The binder covered a patch of the target built from β-strands, neighbouring loops and the side of a helix, where exposed backbone and hydrophobic side chains lay among polar and charged groups. The target was a DRBM domain-containing protein from leotiomyceta, and the sequence used may represent one domain of it.

Target sequence: MSLPTSPQGNSKGARPSWQEQLQEHCRRAKLPTPVFNIVSDRRGGRTAWSSTVTVQGQNIAARYWYDGQYINNAKEDAAEVALKTLNQQPRSSTVYPGQLFPQQSSGYGRGTGGL

The binder was a helical minibinder of 84 residues that faced the target with helices 1 and 3.

Starting sequence: PNNLNMSDAEARALADRTLAIIARAQRRGSKRGFLRVLKIIERHLEITLAAIMGGKDKRAVRMVKDFLSDIRWIIRLTEALIAQ

Predicted starting complex, target first:
Amino acid sequence: MSLPTSPQGNSKGARPSWQEQLQEHCRRAKLPTPVFNIVSDRRGGRTAWSSTVTVQGQNIAARYWYDGQYINNAKEDAAEVALKTLNQQPRSSTVYPGQLFPQQSSGYGRGTGGL
Amino acid sequence: PNNLNMSDAEARALADRTLAIIARAQRRGSKRGFLRVLKIIERHLEITLAAIMGGKDKRAVRMVKDFLSDIRWIIRLTEALIAQ
Repeated sequence: MSLPTSPQGNSKGARPSWQEQLQEHCRRAKLPTPVFNIVSDRRGGRTAWSSTVTVQGQNIAARYWYDGQYINNAKEDAAEVALKTLNQQPRSSTVYPGQLFPQQSSGYGRGTGGL
Repeated sequence: PNNLNMSDAEARALADRTLAIIARAQRRGSKRGFLRVLKIIERHLEITLAAIMGGKDKRAVRMVKDFLSDIRWIIRLTEALIAQ
């Protein structure tokens, strides 16, 4: 339902990036600094890039894959997922009887040995 | 010689091996160590590209070119992180 609204690069007062917000959250909570890892997928003949972030021993994956020139956006994506996970995401998911939810994009994809 | 022929499968294998090296370097946790490994990879890809540019498999050449471009973007990002 919601669209990503995190703007990038503007002359108006800059909002902190998701990476900055996650770092600050961890600092305030006395947690170790988040660790980002780059991951890749070559099944289409071109390398697609994404990121995981490790927070409190959990590897949390970005939702999308990116071209190499947009790898920083993969880190932003992972940071957004992580921060929302830490801040308790809404439980507004609808449950349909007899239906499997085929979202397979687990936060623990290839982060442990990935890239 | 600059006419070495690289197949699509060989280019994929090179990329897979290179990605494994990158992953190991990331796990070590040193930003400067990671950057050093990336620069070594960049040099090897440049040498490889020079060797295959005259070959007949244009797809493999393009794949190596695109991969080298990706590595250069990662180098740039890593340099920026180290510099602040």

Every gain, loss and tie described here was estimated by computation, as was every structure, and none was measured. Each candidate was made from the best design so far, called the reference, and compared with it. The starting design was the first reference.

Q26M, in binder helix 1, scored below the reference and was not kept. The binder's Gln26 had rested against target Asn37 and Ile38 and formed a hydrogen bond to the Ile38 backbone. Methionine has a similar reach but lacks the amide for that bond, a possible reason for the loss. The candidate could not be placed reliably on the target, so its own contacts were unknown.

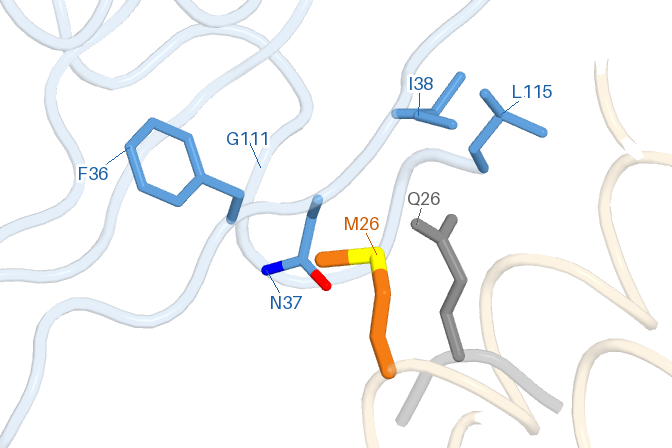
Q26M, with the candidate laid onto the reference pose near target Phe36, Asn37 and Ile38; the old side chain is gray, the new one orange and target residues blue. In every panel, a dashed line is a polar contact in that particular model; the description keeps to bonds found in a majority of the models.

A23H, also in helix 1, brought a large predicted gain. The small alanine had touched only Leu115, at the end of the target chain. Histidine reached a target strand, where it lay against Val39 and hydrogen-bonded to Ser40 and the backbone of Ile38. Binder Leu19 also picked up a contact with target Thr47. The imidazole ring offers both a flat face and polar nitrogens, which probably suited this mixed stretch of surface. This candidate became the reference.

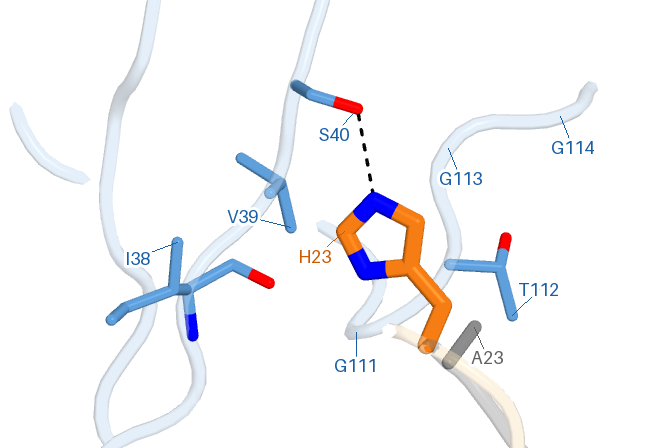
A23H beside target Ile38, Val39 and Ser40, with Gly111 to Gly114 also drawn.

With L81I, near the end of helix 3, the prediction stayed about level. Leucine and isoleucine each only grazed target Lys75, and neither could complement its charge. New contacts elsewhere, from binder His23 to target Leu115 and from binder Met63 to target Gly45, brought no evident benefit. The reference was unchanged.

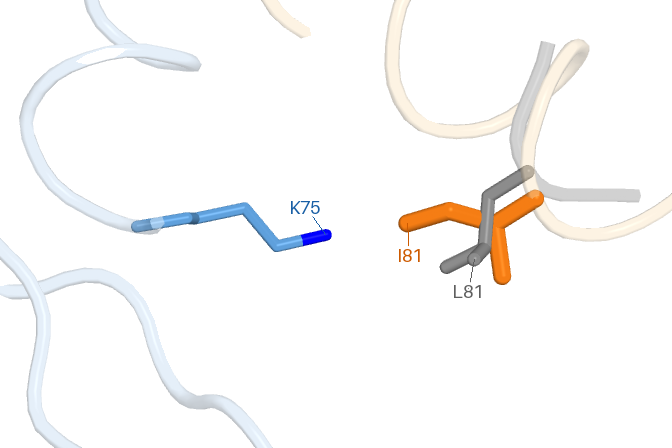
L81I next to target Lys75.

The helix 3 change M63S scored about the same as the reference and was not carried forward. Methionine had brushed target Arg42 and Gly45, and the shorter serine kept only the faint contact with Gly45. Binder Asp66 also stopped packing against target Arg46. Neither that packing nor the bulk of the methionine appeared to contribute much.

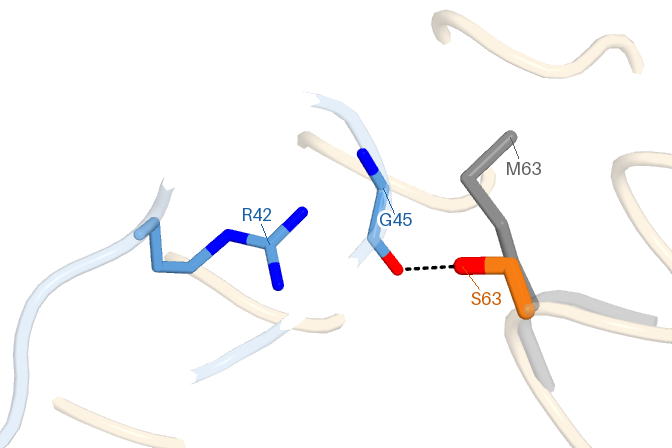
M63S with target Arg42 and Gly45.

A large predicted loss followed F67Y in helix 3, and phenylalanine was retained. It had made only light contact with target Thr47 and Trp49. Tyrosine pressed more closely on Trp49, but the binder shifted on the target. Binder His23 gained contact with target Leu115, and binder Asp66 lost its packing with target Arg46, though each had also happened in a neutral candidate. A likelier cause was that the added hydroxyl could not be accommodated in the original arrangement.

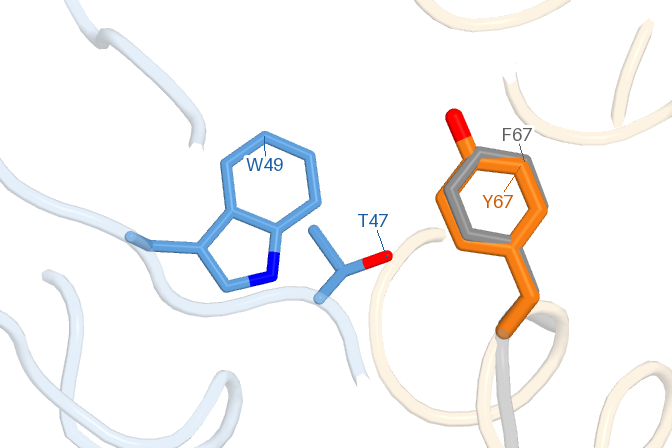
F67Y alongside target Thr47 and Trp49.

R27S, in helix 1, gave neither a predicted gain nor a loss. Arginine had leaned on Thr112 in the target's glycine-rich tail, whereas serine found no lasting partner. That contact with the tail seemed dispensable, and the reference stayed as it was.

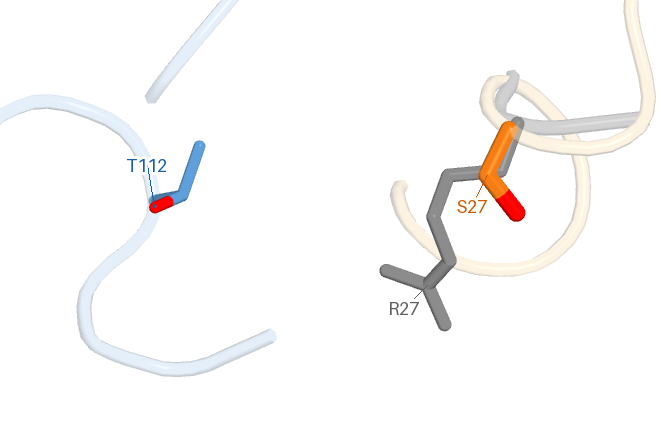
R27S near target Thr112.

The candidate with D70I in helix 3 scored far below the reference and was dropped. Binder Asp70 had packed against and hydrogen-bonded to target Trp49, and formed a salt bridge with target Arg46. It also sat near the like charge of target Asp67. Isoleucine would remove that repulsion, but it can make neither polar interaction, and the result suggested that these were worth more than the relief. No dependable pose emerged to confirm this reading.

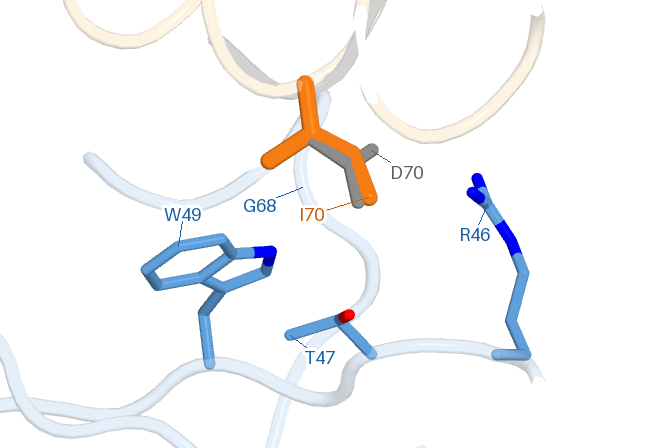
D70I, with the candidate laid onto the reference pose, among target Arg46, Thr47, Trp49 and Gly68.

L81E scored above the reference. Where leucine had only skimmed target Lys75, glutamate formed a salt bridge with it, linking the end of binder helix 3 to the target helix. Since isoleucine at this position had made no difference, the complementary charge was the likely source of the predicted gain. The reference now carried A23H+L81E.

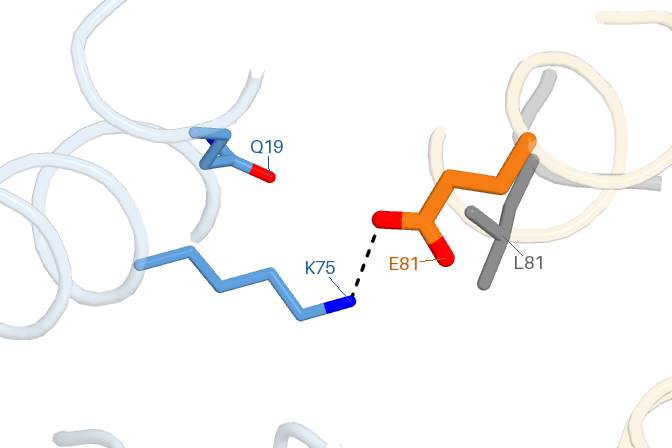
L81E with target Gln19 and Lys75.

In binder helix 2, I40R left the prediction essentially unchanged and was not adopted. Neither isoleucine nor arginine held a persistent contact with the target. Even a swap from hydrophobic to charged was tolerated, presumably because the position lay outside the interface.

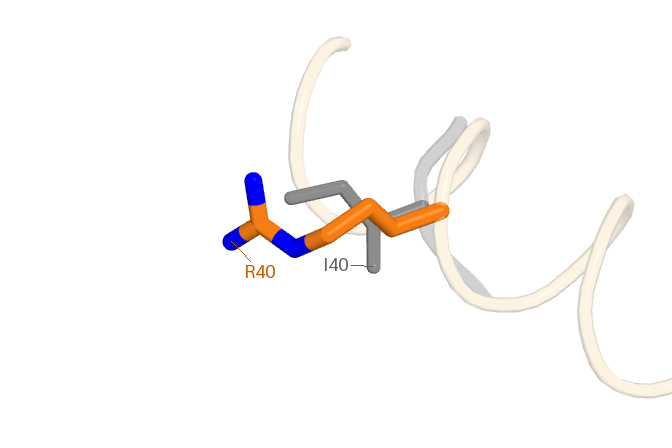
I40R in the binder, with no target residue close enough to be drawn.

Q26M, now made on the A23H+L81E reference, again produced a predicted loss. This time the contacts could be read: methionine still lay against target Asn37 and Ile38, but the hydrogen bond to the Ile38 backbone was gone. Binder Leu19 also lost touch with target Thr47. Packing alone apparently could not replace a polar group paired with the strand backbone, and glutamine stayed.

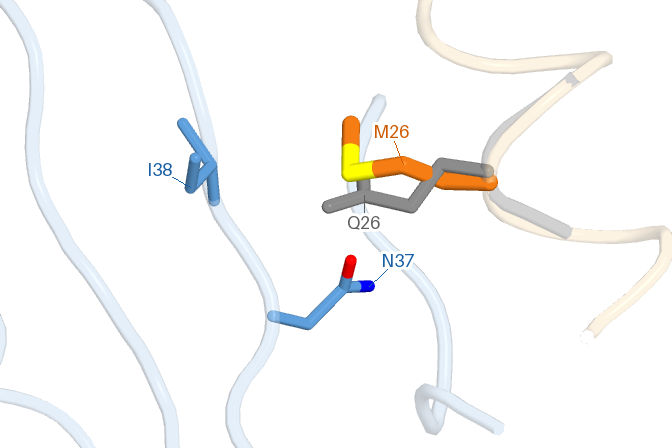
Q26M at target Asn37 and Ile38, with the reference binder laid onto the candidate's pose.

L19M, in helix 1, scored below the reference and was set aside. Leucine had fitted against target Ser40, Arg42, Thr47 and Trp49. Methionine kept Ser40 and Trp49 but gave up Arg42 and Thr47. Both side chains are hydrophobic and similar in size, so shape was the probable difference, with branched leucine filling the site more broadly than the linear methionine.

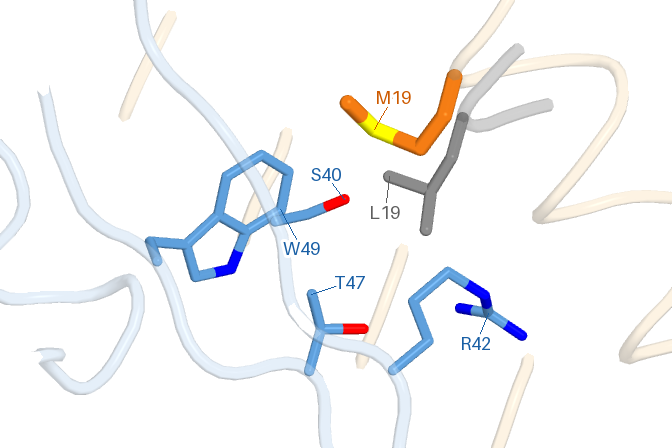
L19M among target Ser40, Arg42, Thr47 and Trp49.

W73T in helix 3 came out roughly even with the reference, which was retained. Tryptophan had covered target Gly68 and Gln69, a loop that the much smaller threonine hardly reached. Meanwhile, binder Ile74 gained contact with target Ile71. Either the loop contact mattered little or the new packing made up for it, and this candidate could not distinguish the two.

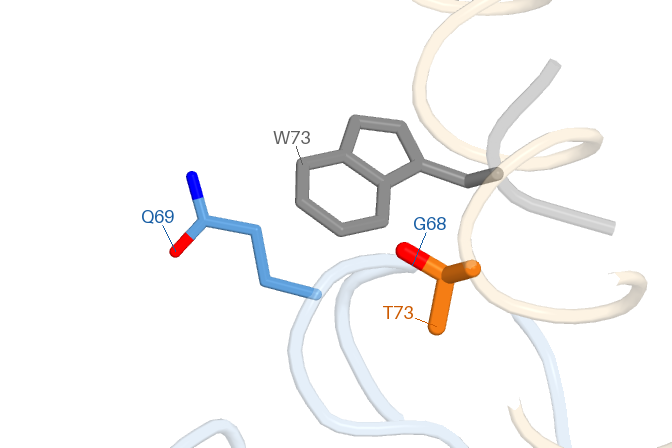
W73T beside target Gly68 and Gln69.

No clear predicted gain or loss came from D16I in helix 1. Aspartate had formed a salt bridge with target Arg42, while isoleucine made only glancing contact with it. Exposed ion pairs often add little because water competes for both partners, which may have applied here, although the contacts alone did not explain the tie. Aspartate remained in the reference.

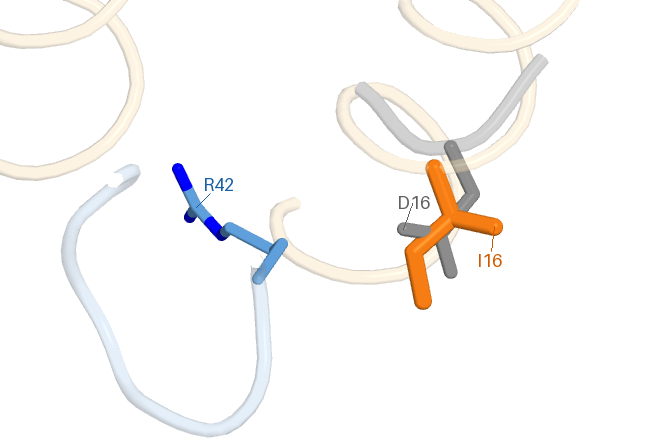
D16I next to target Arg42.

I74R, in helix 3, caused a large predicted loss and was discarded. Isoleucine had sat against target Ile38 and Trp49, a hydrophobic part of the strand surface. The arginine candidate had no trustworthy placement, so any explanation rested on the old contacts. A long, charged side chain would probably be hard to fit there and costly to shield from water.

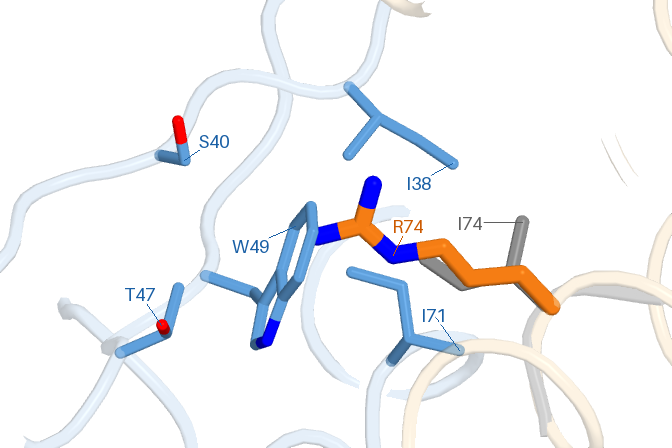
I74R, with the candidate laid onto the reference pose, near target Ile38, Ser40, Thr47, Trp49 and Ile71.

Back in helix 1, Q26Y scored below the reference. Tyrosine kept the packing with target Asn37 and Ile38 and extended it to Phe36, but made no hydrogen bond to the Ile38 backbone. Methionine had lacked the same bond, so the results together suggested that it mattered more than covering extra surface. The binder kept Gln26.

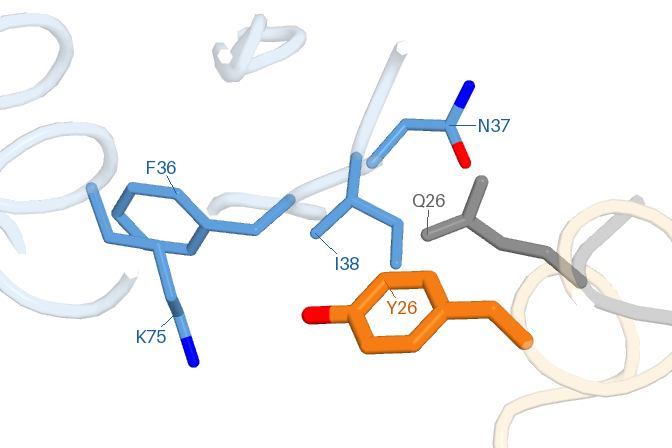
Q26Y with target Phe36, Asn37, Ile38 and Lys75.

H23V registered a predicted loss and was not kept. In this reference, the helix 1 histidine had lain against target Val39 and hydrogen-bonded to target Ser40, whereas valine made no stable contact. Binder Leu19 lost target Thr47, while binder Phe67 gained packing with target Trp49. Like the original alanine, valine seemed too short and too nonpolar to engage the strand.

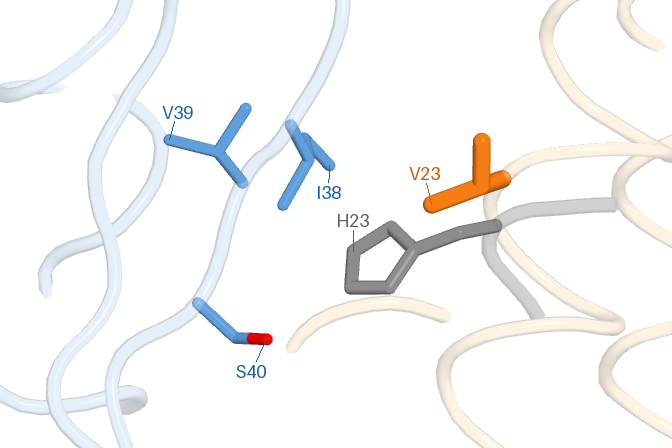
H23V beside target Ile38, Val39 and Ser40.

D66G, in helix 3, scored on a par with the reference and was not taken up. Aspartate had only marginal contact with target Arg46 in this design, and glycine had none that lasted. There was apparently little to lose, and even glycine's tendency to weaken helices carried no visible cost.

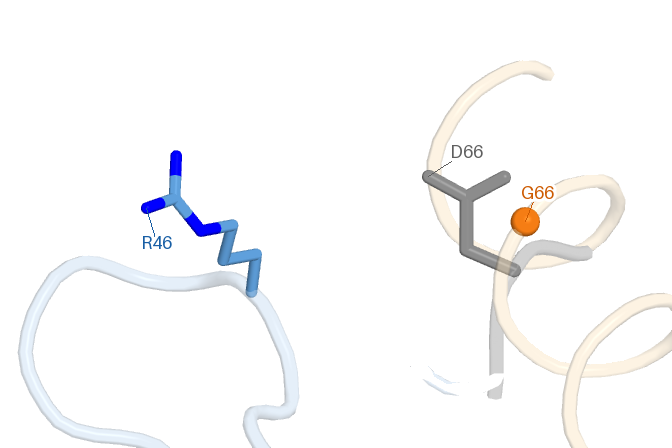
D66G near target Arg46.

The best design of the series was A23H+L81E. It scored far above the starting design, and its interface was predicted with confidence.

Final sequence: PNNLNMSDAEARALADRTLAIIHRAQRRGSKRGFLRVLKIIERHLEITLAAIMGGKDKRAVRMVKDFLSDIRWIIRLTEAEIAQ

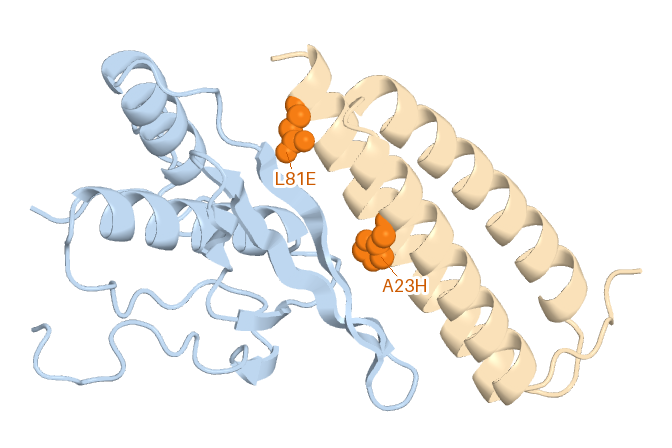
The whole final complex, with the target in pale blue, the binder in pale orange and the side chains changed by A23H+L81E as orange spheres.

Taken together, the predictions favored a binder that combined hydrogen bonds to the target's strands with closely fitted hydrophobic packing. On binder helix 1, this meant polar side chains long enough to reach the strand: His23 at target Val39 and Ser40, and Gln26 at the backbone of target Ile38. Beside them, branched Leu19 was preferred for the site between target Ser40, Arg42, Thr47 and Trp49. On helix 3, the favored residues were Asp70 to hydrogen-bond with target Trp49, hydrophobic Ile74 against target Ile38 and Trp49, and acidic Glu81 opposite target Lys75. Binder Ala15 lay against target Arg42, and binder Leu77 against target Ile71, Asn72 and Lys75, but neither was varied.

Binder positions 16, 27, 40, 63, 66 and 73 each tolerated the one change tried, so a visible contact, even a salt bridge, did not always mark an important residue. The predictions argued against trading the hydrogen-bonding groups at binder positions 23, 26 and 70 for side chains that could only pack, and against methionine at 19, tyrosine at 67 or arginine at 74. The largest predicted losses came from changes at 67, 70 and 74, where helix 3 met target Trp49, so the predictions most strongly favored preserving that fit.